The binder covered a surface of a GST N-terminal domain-containing protein from Pleomorphomonas where helices rich in aromatic and aliphatic side chains met polar, charged loops. All structures and binding effects described here came from computation, not experiment.

Target sequence: MSLISENPVLFVKHGCPFCLKVRLYLLEAGLIDTVTLRESRSPEEEDAMKAELSPHLAKVSYPTLRLGDTYMTESDDIIAHFVKEGGPAPAQLPTFQAYVDGPFKQLLALYKENAELKQGA

Starting binder: RKAREFLEKIRRLRKRNPSPFIDRLYQKLLRLLDQGGDDEEIFQEIFEIIMEIYFSNNDDDDDAAELIIAFLDA

The predicted pose of the binder on its target:
């Protein structure tokens, strides 16, 4: 039975650094064409995506990977799924590593610092 | 010991504001600590999970807001 007659679906939100982390992994790994990408680009699209995801998740988050009837969250777990299915180890991908060790890490550190300043002000 | 301090804060938060997401985060934190990982690495890993919710909901998620406050206090 062709239950997954199509690719897994990756649900992403525009501007989300965790979504870019997964997309960059898949792109550099040569796996981007093995998924169908659904991106929230408007409030209407986000409402539709939330309506599909909310019955299956304790909290809707992005990225989310749909595999048949199951839904997987957390960007690192999604990447680990593809590695387990035969994708390259993230450590072997220099552009991916440059993102996660550079702008991604810097963004999270700056957010944390900003939150600390607001709390201590 | 920051991850263990955060674990205690989540435990109190779960009683005050029951949430399926907070429960799942608590269970994940327990598993990471039981696996014997580095406390500081676990603490950062949990922060990233909280930030995924934060960035997913346009800064408008009560669970993420409370978890961020608890994280900064740990």
């Amino acid at each position: 039975m062709s239950l997954i007659s199509e690719n897994p679906v990756l649900f992403v939100k525009h501007g989300c650094p965790f979504c870019l982390k997964v997309r960059l992994y898949l792109l550099e790994a040569g796996l981007i064409d093995t998924v169908t990408l659904r991106e929230s680009r408007s409030p209407e699209e986000e409402d539709a995506m939330k309506a599909e995801l909310s019955p299956h998740l304790a909290k809707v988050s992005y990225p989310t990977l749909r595999l048949g009837d199951t839904y997987m969250t957390e960007s690192d777990d999604i990447i680990a799924h593809f590695v387990k299915e035969g994708g390259p180890a993230p450590a072997q991908l220099p552009t991916f590593q440059a993102y996660v060790d550079g702008p991604f890490k810097q963004l999270l550190a700056l957010y944390k610092e900003n939150a600390e300043l607001k709390q201590g002000a | 010991r920051k991850a263990r301090e955060f674990l205690e804060k989540i435990r109190r938060l779960r009683k005050r504001n029951p949430s399926p997401f907070i429960d799942r985060l608590y269970q994940k934190l327990l598993r990471l600590l039981d696996q014997g990982g580095d406390d500081e690495e676990i603490f950062q890993e949990i922060f990233e999970i909280i930030m995924e919710i934060y960035f997913s909901n346009n800064d408008d998620d009560d669970d993420a807001a409370e978890l961020i406050i608890a994280f900064l206090d740990a």

## Step 1: positions 47 and 57

Scoring of F to M at position 47 with N to S at position 57 placed predicted binding far below the running best, still the starting design. Binder F47, in helix 3, had rested against target K112, while N57 had hardly reached the target. The variant had no reliable pose, so contacts could not explain the loss.

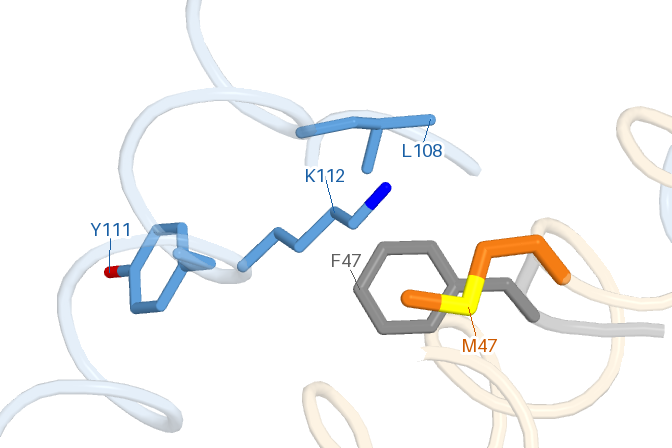
F to M at position 47 near target L108, Y111 and K112, with the old side chain gray, the new one orange and target residues blue. Here and below, any dashes link polar atoms that lie close in one sampled model; the description keeps to bonds found in a majority of the models.

## Step 2: positions 47 and 69

The predicted binding call for F to Y at position 47 with I to P at position 69 was a gain, and both were kept. Binder Y47 packed against target L108 and K112 and hydrogen-bonded to their backbone, which phenylalanine's side chain cannot do. Position 69, in helix 4, still only grazed target Q119. The hydroxyl was a plausible cause, though not tested alone.

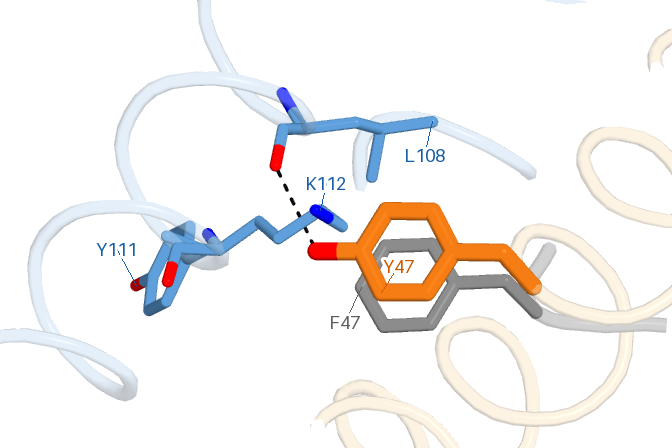
F to Y at position 47, beside target L108, Y111 and K112.

## Step 3: positions 49 and 54

I to M at position 49 with Y to K at position 54 was predicted to bind more strongly than the running best, and replaced it. In helix 3, position 49 remained marginal to target E74, and K54 largely gave up the tyrosine's packing on target Y111. The benefit may have been indirect: binder P20, R24 and E48 gained contacts with target A58, E74 and F18, respectively.

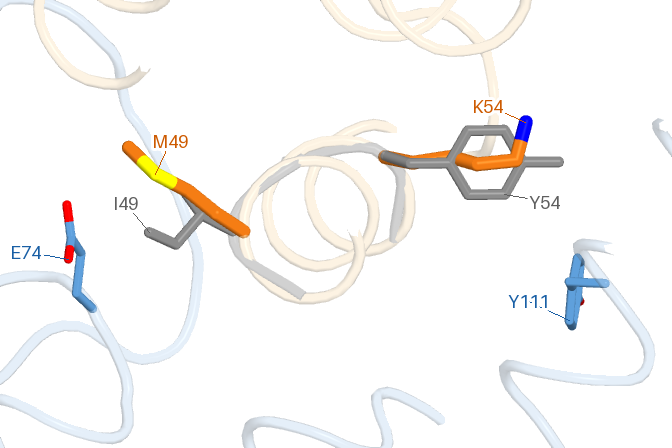
Y to K at position 54 and I to M at position 49, with target Y111 and E74.

## Step 4: positions 28 and 53

Scoring of K to R at position 28 with I to V at position 53 put predicted binding about level with the running best, which stayed. Binder R28, in helix 2, formed a salt bridge with target E74, which lysine had only brushed. The smaller V53, in helix 3, preserved packing on target K59.

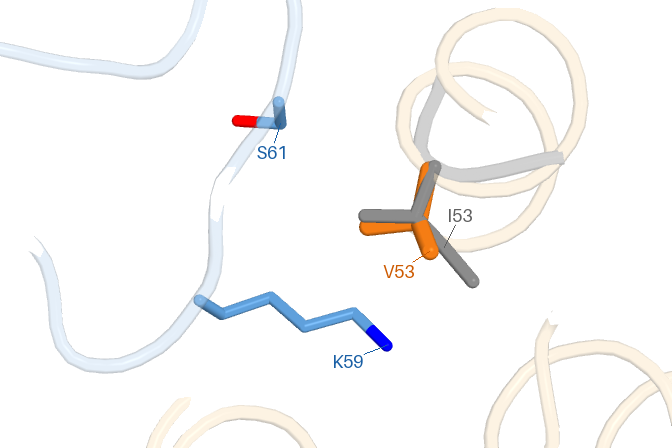
I to V at position 53, near target K59 and S61.

## Step 5: positions 21, 53 and 58

The call for F to Y at position 21, I to L at position 53 and N to A at position 58 was a large predicted loss. Binder positions 21, in helix 2, and 53 both lost their packing on target K59. In the binder's loop, A58 traded hydrogen bonds with target K13 and E46 for packing on target K50, V60 and Y62 and a backbone bond to V60. These apparently did not compensate.

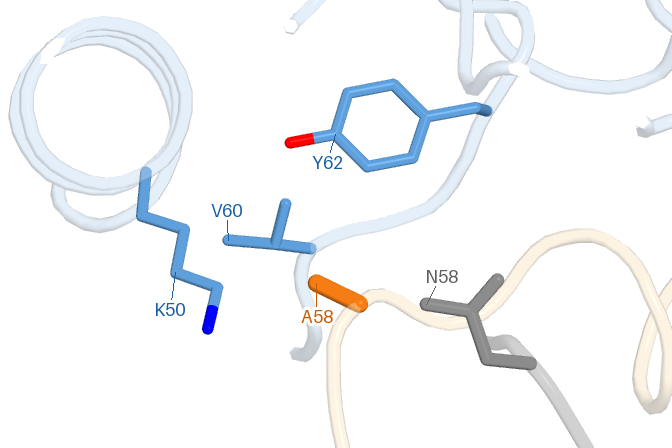
N to A at position 58 near target K50, V60 and Y62, with the old binder laid onto the new pose.

## Step 6: positions 21 and 54

Against the running best, F to M at position 21 with K to Y at position 54 was modelled as much weaker. Binder Y54 regained its packing on target Y111, but M21 left target K59 for E74. Binder I53 also lost K59, and S56 its backbone bond to target K13, suggesting a shifted fit.

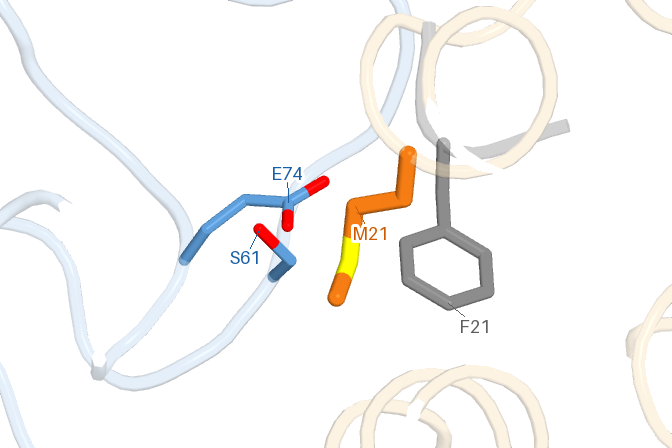
F to M at position 21 near target S61 and E74, with the old binder laid onto the new pose.

## Step 7: positions 47 and 52

Scoring put Y to H at position 47 with E to D at position 52 far below the running best in predicted binding. Binder E52, in helix 3, had packed on target F18 and E74 and hydrogen-bonded to target S75. Shorter side chains might have missed their partners at both positions, but no dependable pose emerged to show this.

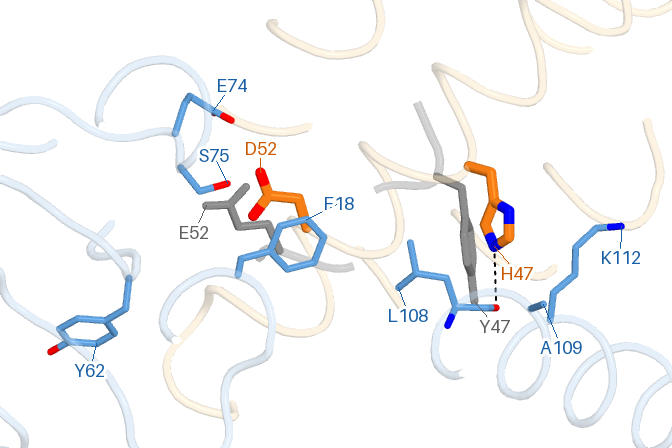
E to D at position 52 and Y to H at position 47, with target F18, S75, L108 and K112.

## Step 8: positions 28, 63 and 69

The predicted call for K to Y at position 28, D to E at position 63 and P to A at position 69 was a large loss. Binder E63, in helix 4, kept the salt bridge to target K59, while Y28 and A69 made no lasting contact. Indirect changes may have mattered: binder E48 lost target F18 and F104, and E52 sat near the like charge of target E74.

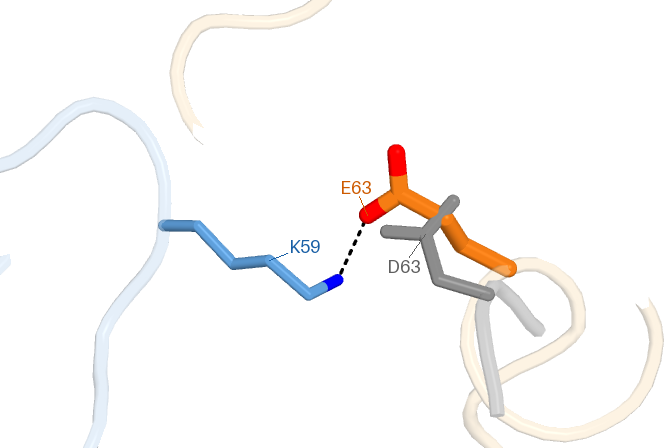
D to E at position 63, beside target K59.

## Step 9: positions 53, 58 and 69

Together, I to V at position 53, N to G at position 58 and P to R at position 69 were predicted to bind more weakly than the running best. Binder V53 stayed against target K59, but neither G58 nor R69 held a contact. The old N58 hydrogen bonds disappeared, while binder N57 gained one to the backbone of target V60. No single cause stood out.

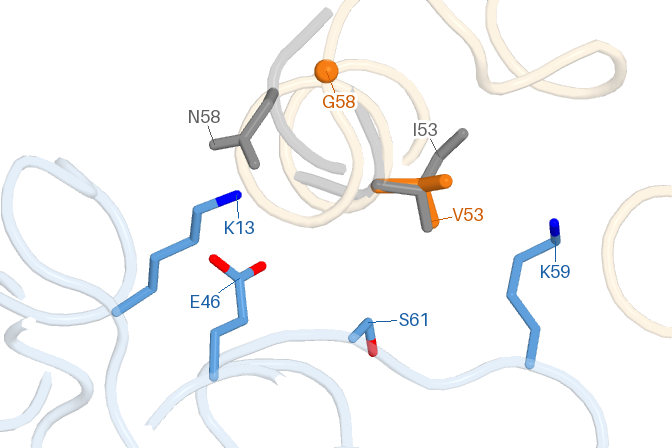
I to V at position 53 and N to G at position 58, with target K13, E46, K59 and S61.

## Step 10: positions 21, 52 and 55

Scoring of F to Y at position 21, E to S at position 52 and F to L at position 55 left predicted binding far below the running best. Binder Y21 still met target K59, and L55, in helix 3, retained target P17, F18 and Y111. S52 kept F18 but lost target E74 and the hydrogen bonds to S75, probably because serine was too short.

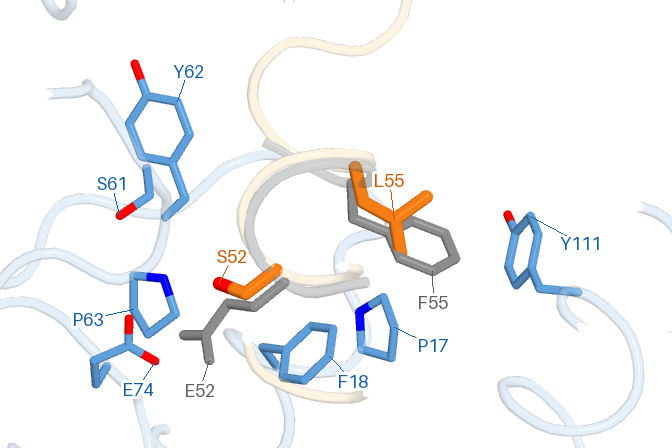
F to L at position 55 and E to S at position 52, with target P17, F18, E74 and Y111.

## Step 11: positions 21 and 47

The call for F to W at position 21 with Y to F at position 47 was a large predicted loss. Binder W21 stayed on target K59. F47 still packed on target L108 and K112 but lacked the backbone hydrogen bonds, and binder F55 lost target Y111. This again suggested a useful hydroxyl, although the bulkier tryptophan could also have hurt.

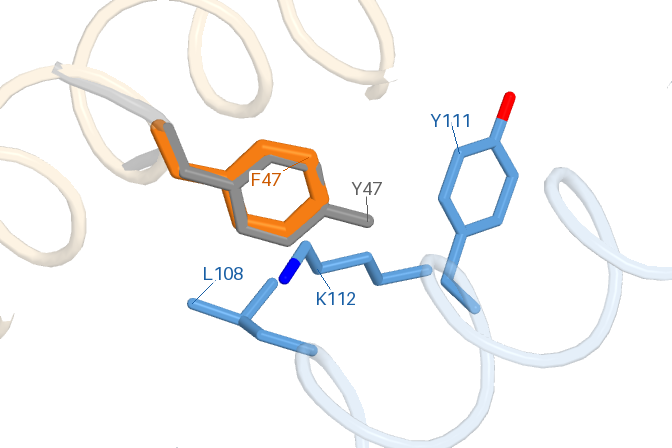
Y to F at position 47, beside target L108, Y111 and K112.

## Step 12: positions 28 and 61

Compared with the running best, K to E at position 28 with D to A at position 61 was computed to bind far more weakly. No trustworthy pose was found. Plausibly, binder E28 repelled target E74, while A61, in the loop, could not replace aspartate's salt bridge to target K59.

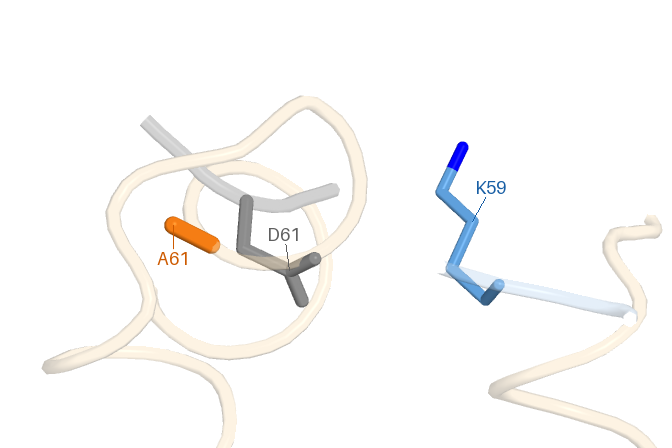
D to A at position 61, near target K59.

## Step 13: positions 20 and 52

Scoring placed P to E at position 20 with E to M at position 52 below the running best in predicted binding. Binder E20, in helix 2, kept proline's contact with target A58. M52 preserved packing on target F18 and E74 but lost the hydrogen bonds to S75, suggesting that length without a polar tip was insufficient.

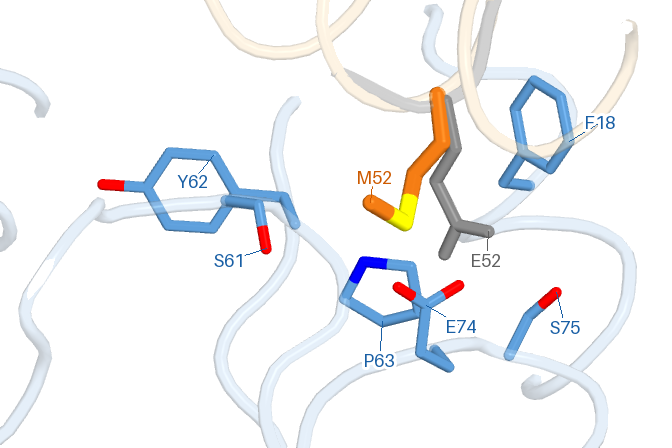
E to M at position 52, with target F18, E74 and S75.

## Step 14: positions 48, 52 and 53

The predicted call for E to V at position 48, E to Y at position 52 and I to L at position 53 was a large loss. Binder E48, in helix 3, had lain against target F18, F104 and L108. Valine may have been too short there, or tyrosine too bulky at 52, but the pose was too uncertain to tell.

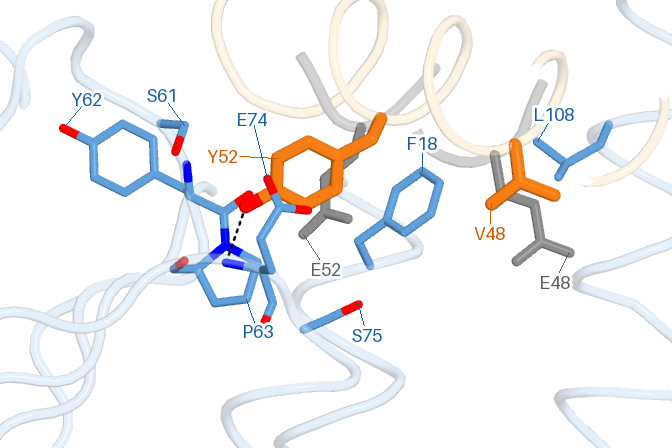
E to Y at position 52 and E to V at position 48, with target F18, S75 and L108.

## Step 15: positions 28, 53 and 58

K to R at position 28, I to V at position 53 and N to G at position 58 were together predicted to bind more strongly, and became the running best. Binder R28 bridged to target E74, and V53 held target K59. G58 only grazed target K13, but binder S56 gained packing on target Y62, and N57 bonded to target V60's backbone.

Only the glycine distinguished this from step 4, so it helped in this setting, perhaps by letting its neighbours settle. Step 9 also had G58, but with K28 and R69, so the benefit depended on context.

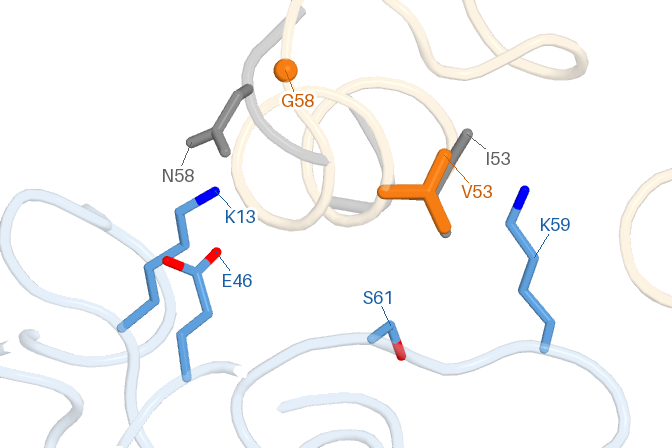
I to V at position 53 and N to G at position 58, near target K13, E46, K59 and S61.

## Step 16: positions 20, 35 and 48

Scoring of P to R at position 20, Q to A at position 35 and E to Y at position 48 put predicted binding below the running best. Binder R20 kept target A58, and position 35, in helix 2, remained out of contact. Y48 retained packing on target F18, F104 and L108 and removed a like charge near target D76. However, it gave up a salt bridge to target K105, and binder S56 lost target Y62, which may have outweighed that relief.

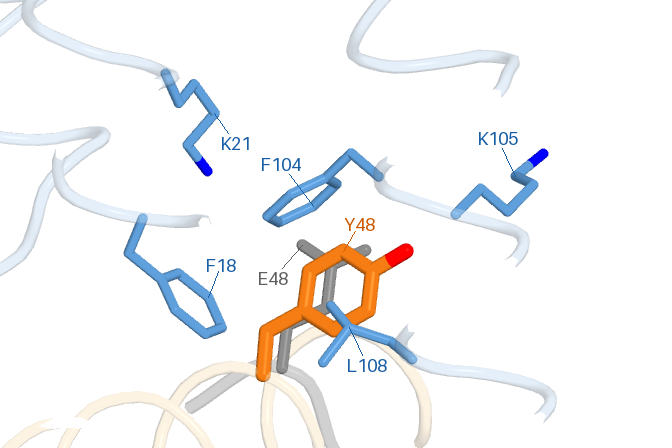
E to Y at position 48, with target F18, F104, K105 and L108.

## What the predictions favored

The best design came from step 15 and included the replacements from steps 2 and 3. It had a confidently modelled interface and far better predicted binding than the start.

Final binder: RKAREFLEKIRRLRKRNPSPFIDRLYQRLLRLLDQGGDDEEIFQEIYEMIMEVKFSNGDDDDDAAELIPAFLDA

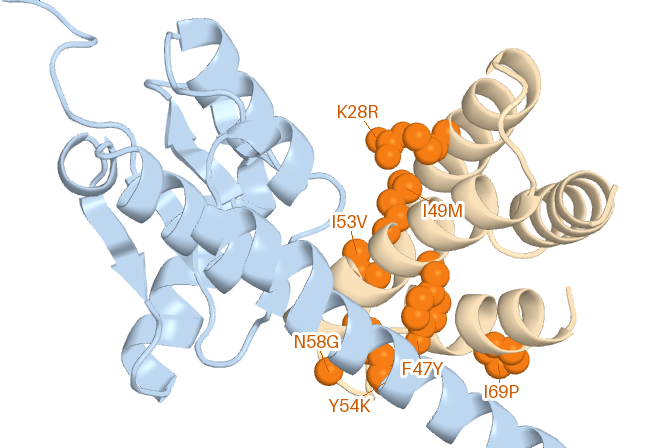
The final complex, with the target pale blue, the binder pale orange and side chains differing from the start as orange spheres.

Helix 3 carried most of the interface, and the predictions favored both packing and polar anchors there. Binder Y47 offered a ring and hydroxyl to target L108 and K112. E48 and E52 laid long side chains against target F18, with their tips reaching target K105 and S75, respectively. Hydrophobic M51 and F55 covered target F18 and Y111, while S56 and N57 bonded to the target's loop backbone, with flexible G58 next door.

Around that core, the favored design set binder R24 and R28 against target E74, and surrounded target K59 with nonpolar F21 and V53 and acidic D61 and D63. Binder F71 and L72 rested on the target helix bearing K112.

The predictions argued against replacing binder F21, Y47, E48 or E52, using leucine at 53, or reversing the charge at 28 and removing it at 61. Because those replacements always came with others, their individual costs remained uncertain.